# Editing a minibinder against deoxyhypusine hydroxylase

The target was deoxyhypusine hydroxylase from leotiomyceta.

Target sequence: MPQEAQQPSIEELEKTLMDTKLPLFKRYRAMFALRDLASPPDLPTAIPAINALAKGLRDSSALFRHEVAFVFGQLCHPASIPALTETLADTNEAGMVRHEAAEALGSLGDEEGVEETLKKFVNDPEQVVRDSIIVALDMAEFEKSGQVEYAIVPGKEEVVA

Starting binder: RRWWWDHRQILRLLHDAFAVYASSDDPEERARFLKELSEQIEAYLASGRYDRKLIAEYLEFLIEELAEEDPDEDTRALIDWFRRWLRKVEALLR

All structures and outcomes here were computed, and none has been tested experimentally.

## W5I and H15L

We began in the binder's first helix with W5I and H15L, which together gave a predicted gain. H15 had hydrogen-bonded to the target's E67. Leucine gave up that bond but stayed against E67 and F70 and also reached F32, a plausible fit between aromatic rings. I5 grazed the target's Y150, where tryptophan had made no lasting contact. We cannot divide the credit, and both edits were carried forward.

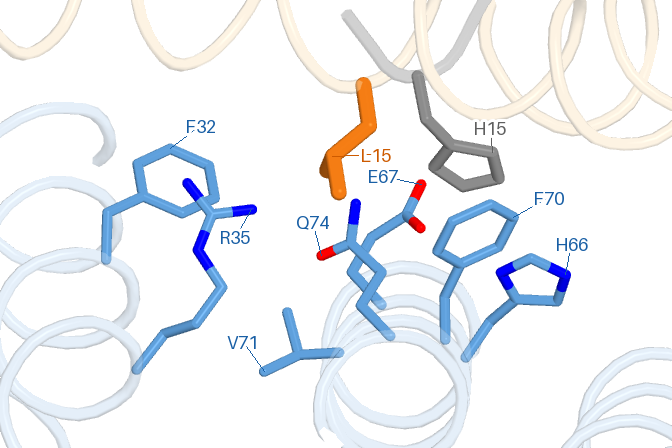
H15L is shown near the target's F32, E67 and F70, with the old side chain gray, the new one orange and target residues blue. Throughout, dashed lines are the polar contacts of just the one model drawn; the discussion ignores those that don't recur across predictions.

## Y21R and F61Q

Next came Y21R in the first helix and F61Q in the third, and predicted affinity was far lower. The binder's F61 had nestled among the target's A62, L63, H66 and M96, whereas glutamine kept only M96. R21 hardly reached the target's F25, on which tyrosine had rested. Trading rings for polar side chains probably cost nonpolar contact at both sites.

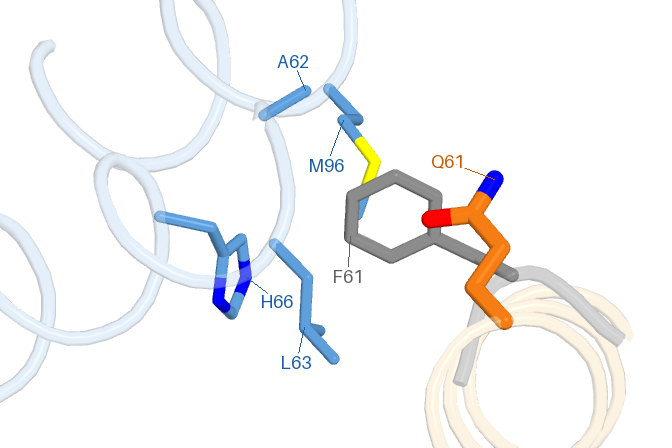
F61Q is shown with the target's A62, L63, H66 and M96.

## R12K and E69Y

The predicted effect of R12K in the first helix with E69Y in the third was negative. Lysine lay against the target's F70, as arginine had, and position 69 merely went from brushing the target's S61 to brushing S60. These contacts do not explain the loss.

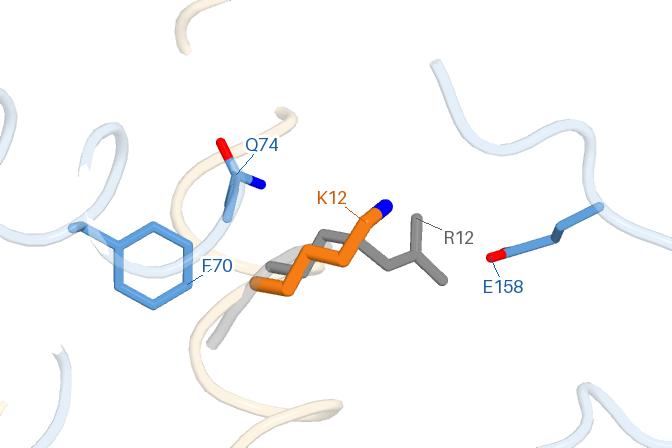
R12K is shown near the target's F70 and Q74.

## R1S and L15H

Combining R1S at the binder's N-terminus with L15H was predicted to be tolerated, leaving affinity about level. Position 1 remained peripheral, while histidine regained its hydrogen bond to the target's E67 and lost F32. So either residue seemed workable at 15, and leucine alone may not explain the earlier gain. The best design so far kept R1 and L15.

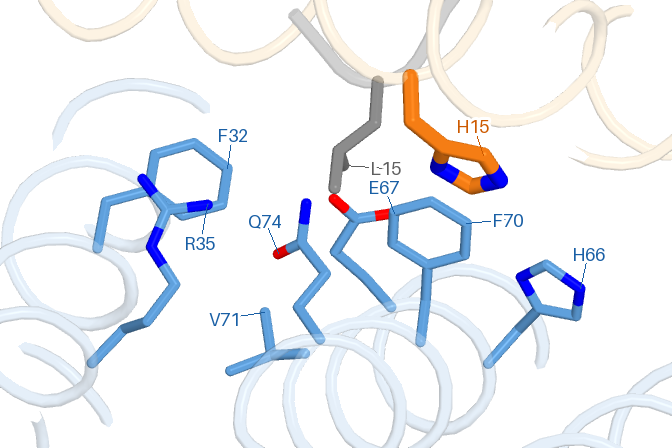
L15H is shown among the target's F32, E67 and F70.

## F18V and L66N

F18V in the first helix and L66N in the third produced a large predicted loss. The binder's F18 had rested against the target's Y28 and F32, and its L66 against L63. Now the binder sat differently, with valine touching the target's L24, F25 and Y28, and asparagine hydrogen-bonding to the backbone of L24 and F25. The larger nonpolar side chains may have held the earlier pose in place.

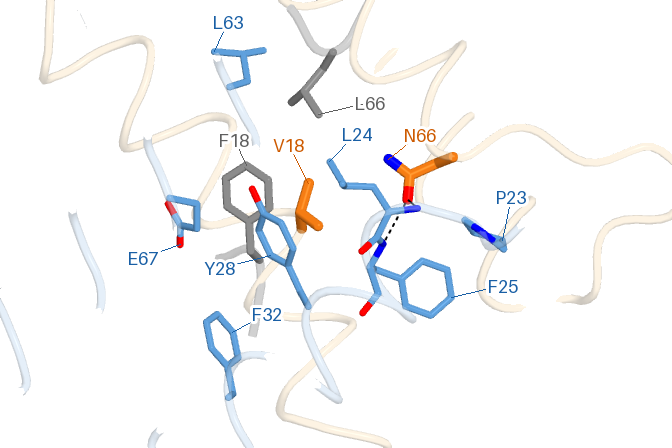
F18V and L66N are shown with the target's L24, F25, Y28, F32 and L63.

## W4F and E69H

W4F, early in the first helix, together with E69H was predicted to be highly damaging. Tryptophan had covered the target's V135, M139 and F142 and hydrogen-bonded to D138. Phenylalanine, smaller and without the ring NH, touched only D138 and M139. The pose shifted, and the binder's R2 lost its salt bridge to D138. H69 made no persistent contact, though it may have contributed to the loss.

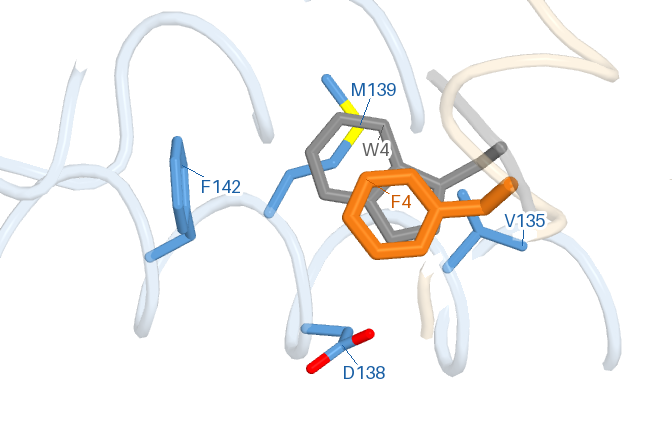
W4F is shown with the target's V135, D138, M139 and F142.

## R1S and L62K

Pairing R1S with L62K in the third helix was expected to reduce affinity sharply. Lysine left leucine's contact with the target's L63 for a hydrogen bond to Y28 and a salt bridge to E67. Meanwhile the binder's F61 and L66 lost nonpolar contacts. S1 had no stable partner, but since R1S had appeared in a tolerated variant, lysine was the likelier cause.

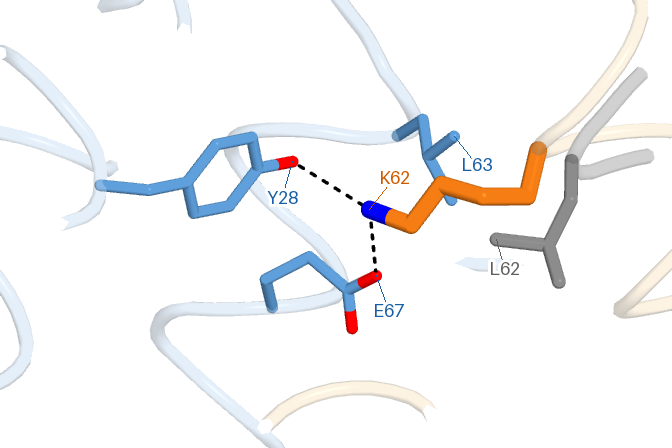
L62K is shown with the target's Y28, L63 and E67.

## W4I and L11F

With W4I and L11F, both in the first helix, predicted affinity was much lower. Isoleucine only skimmed the target's V135 and M139, and position 11 moved from the target's F70 to H99. Again the pose shifted and the binder's R2 lost D138. Both replacements of W4 had thus accompanied the same disruption, suggesting that its broad ring and hydrogen bond anchored this end.

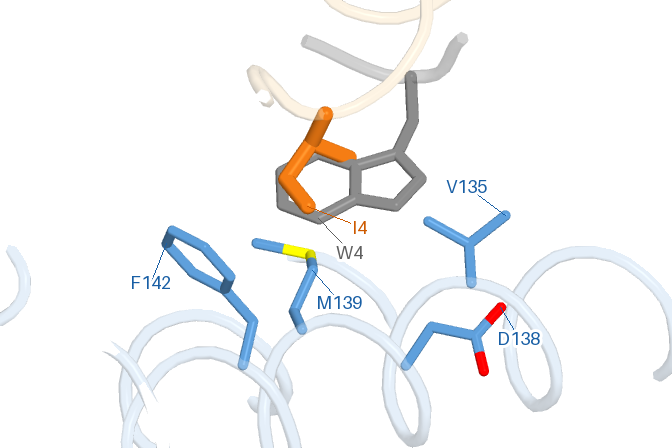
W4I is shown with the target's V135, D138, M139 and F142.

## R2Q and F61M

R2Q in the N-terminal loop plus F61M brought a steep predicted loss and a shifted pose. Arginine had lain along the target's D138 and F142, pairing its charge with D138, while neutral glutamine found no lasting partner. Methionine at 61, like glutamine before it, retained only the target's M96. Being nonpolar was apparently not enough to reproduce the ring's fit.

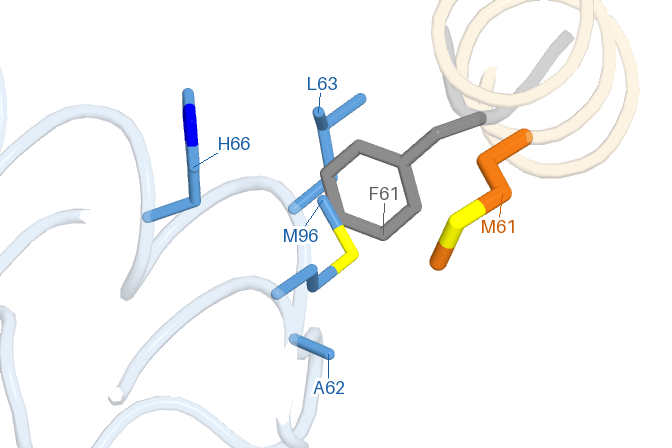
F61M is shown with the target's A62, L63, H66 and M96.

## R2Y and E69S

R2Y with E69S was predicted to be damaging. Tyrosine preserved contact with the target's D138 and F142 but could not form the salt bridge, and serine lost the faint touch on the target's S61. The missing charge is a reasonable explanation, although every variant that changed the binder's E69 had also fared worse.

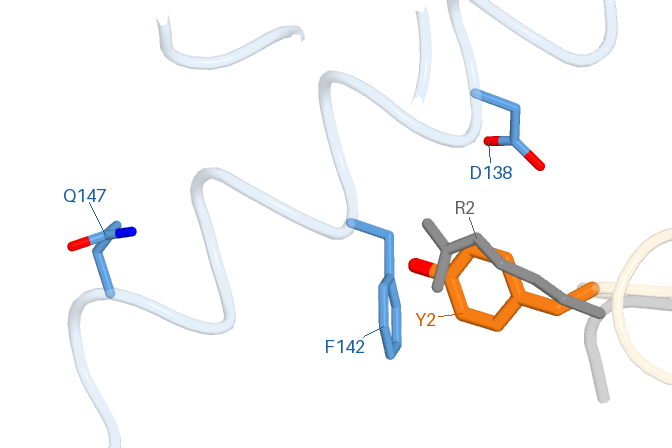
R2Y is shown beside the target's D138, F142 and Q147.

## I5L and L62K

The predicted effect of I5L with L62K was strongly negative. L5 settled against the target's E149 in place of a light touch on Y150. This time K62 kept the target's L63 while forming the salt bridge to E67. Two large losses with different partner edits pointed toward lysine, perhaps because burying its charge cost more than the salt bridge returned.

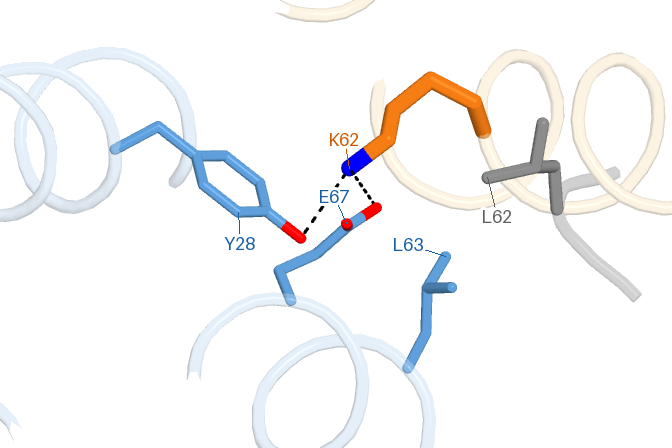
L62K is drawn with the target's Y28, L63 and E67.

## R1S and T75L

R1S with T75L, in the fourth helix, left predicted affinity essentially unchanged. Leucine made fuller contact with the target's L24 and F25 than threonine had, and S1 stayed at the margin. Extra nonpolar contact at this edge brought no evident benefit, and neither edit was kept.

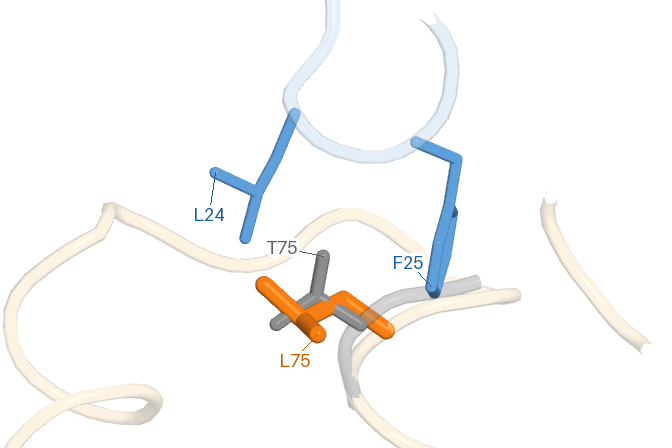
T75L is shown beside the target's L24 and F25.

## L62N and E65H

L62N and E65H, neighbors on the third helix, were predicted to be tolerated, with no clear change in affinity. Both new side chains still leaned on the target's L63. Position 62 could therefore accept a small polar residue, suggesting that lysine's trouble was its charge or length. The best design so far stayed as it was.

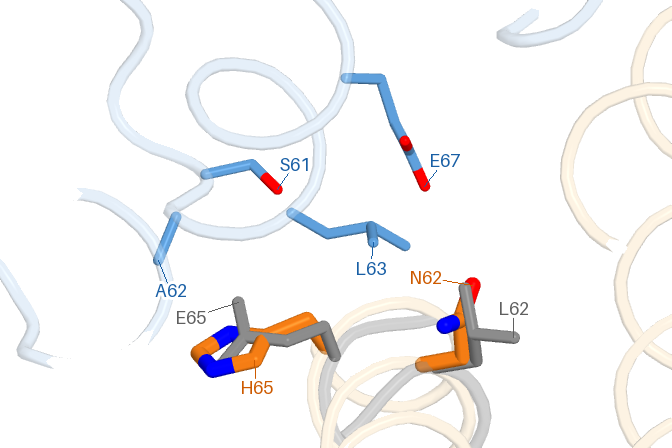
E65H and L62N are shown near the target's S61, A62, L63 and E67.

## R12Q and A22F

R12Q and A22F, both in the first helix, were expected to reduce affinity greatly. Glutamine left the target's F70 to hydrogen-bond with Q74. The binder's A22 had fitted closely against the target's Y28, R29 and F32. Phenylalanine kept the backbone hydrogen bond to R29 but lay against F25 instead, which the binder's Y21 and D74 no longer contacted. The ring was probably too bulky for alanine's niche.

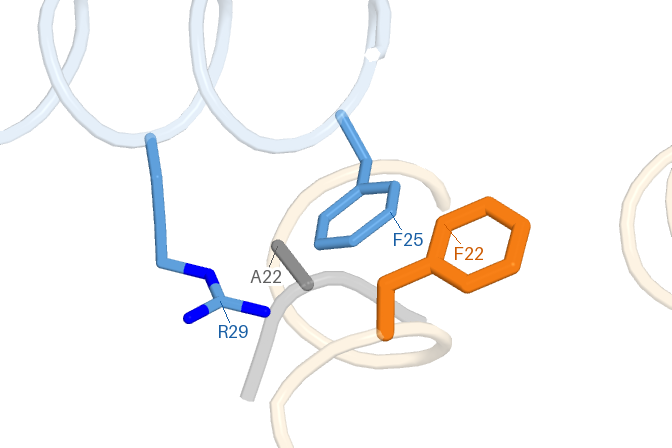
A22F is shown near the target's F25 and R29, with the old binder laid onto the new pose.

## R12A and S23E

R12A with S23E, also in the first helix, was predicted to be advantageous. Alanine still touched the target's F70, and position 23 went from grazing the target's R29 to grazing F32. The binder's A22 gained F25 but lost its backbone hydrogen bond to R29. Removing a positive charge and adding a negative one may have suited the target's nearby arginines, but the contacts offer no clear explanation. Both edits joined the best design so far.

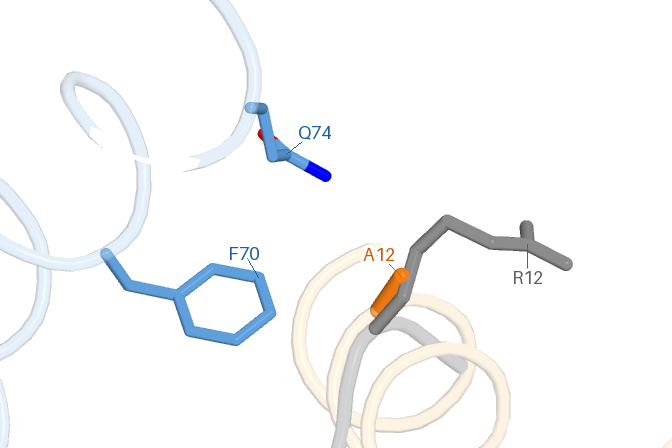
R12A is shown with the target's F70 and Q74.

## A12L and Y58F

For A12L with Y58F, in the third helix, the predicted loss was large. Leucine maintained contact with the target's F70. Phenylalanine stayed against the target's H66 and reached M96, but lacked the hydroxyl that had hydrogen-bonded to E67. The binder's R1 and W4 also lost contacts. The missing hydroxyl or the added bulk at 12 could have been responsible.

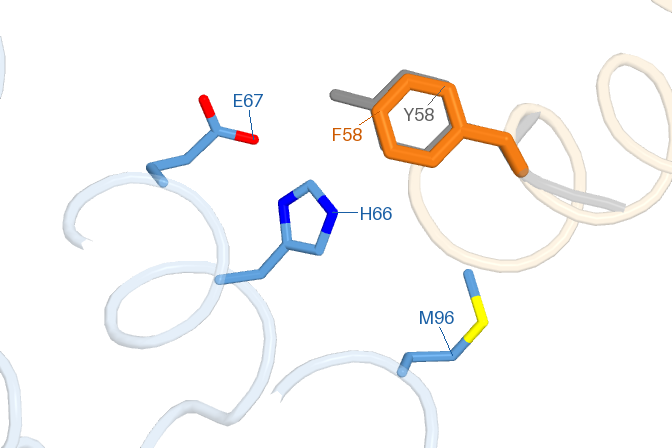
Y58F is shown with the target's H66, E67 and M96.

## What this target wants from a binder

The best design overall carried W5I, R12A, H15L and S23E. It had a confidently modelled interface and higher predicted affinity than the start.

Final binder: RRWWIDHRQILALLLDAFAVYAESDDPEERARFLKELSEQIEAYLASGRYDRKLIAEYLEFLIEELAEEDPDEDTRALIDWFRRWLRKVEALLR

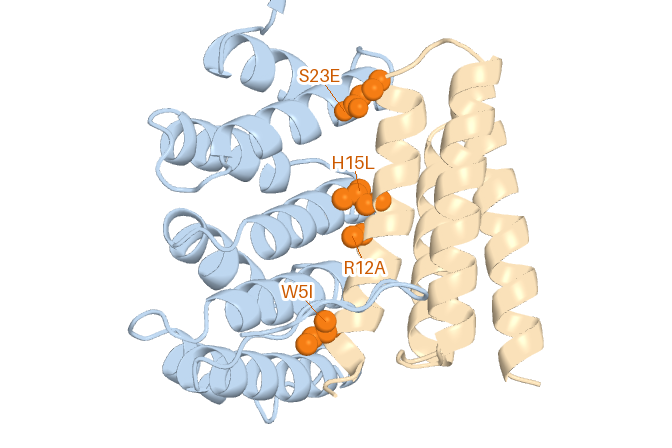
The final complex is shown with the target pale blue, the binder pale orange and the changed side chains as orange spheres.

Since edits always came in pairs, preferences at single positions remain inferences. At the binder's N-terminal end, the predictions favor arginine at 2 to pair with the target's D138, and tryptophan at 4 to bond with D138 and cover V135, M139 and F142. Isoleucine at 5 lay along the target's E149 to A151 in the final model.

Along the first helix, they favor leucine at 11 and alanine at 12 against the target's F70, with leucine or histidine at 15. The target's F25, Y28 and F32 appear to suit aromatic binder residues at 18 and 21 and a small one at 22. On the third helix, the predictions favor Y58 with its hydroxyl, F61 among the target's A62, L63, H66 and M96, and L66 against L63.

Binder positions 1, 65 and 75 appeared more forgiving. The predictions argue against shrinking the aromatic anchors, removing the charge at 2, enlarging 22 or placing lysine at 62, even when it gains a salt bridge.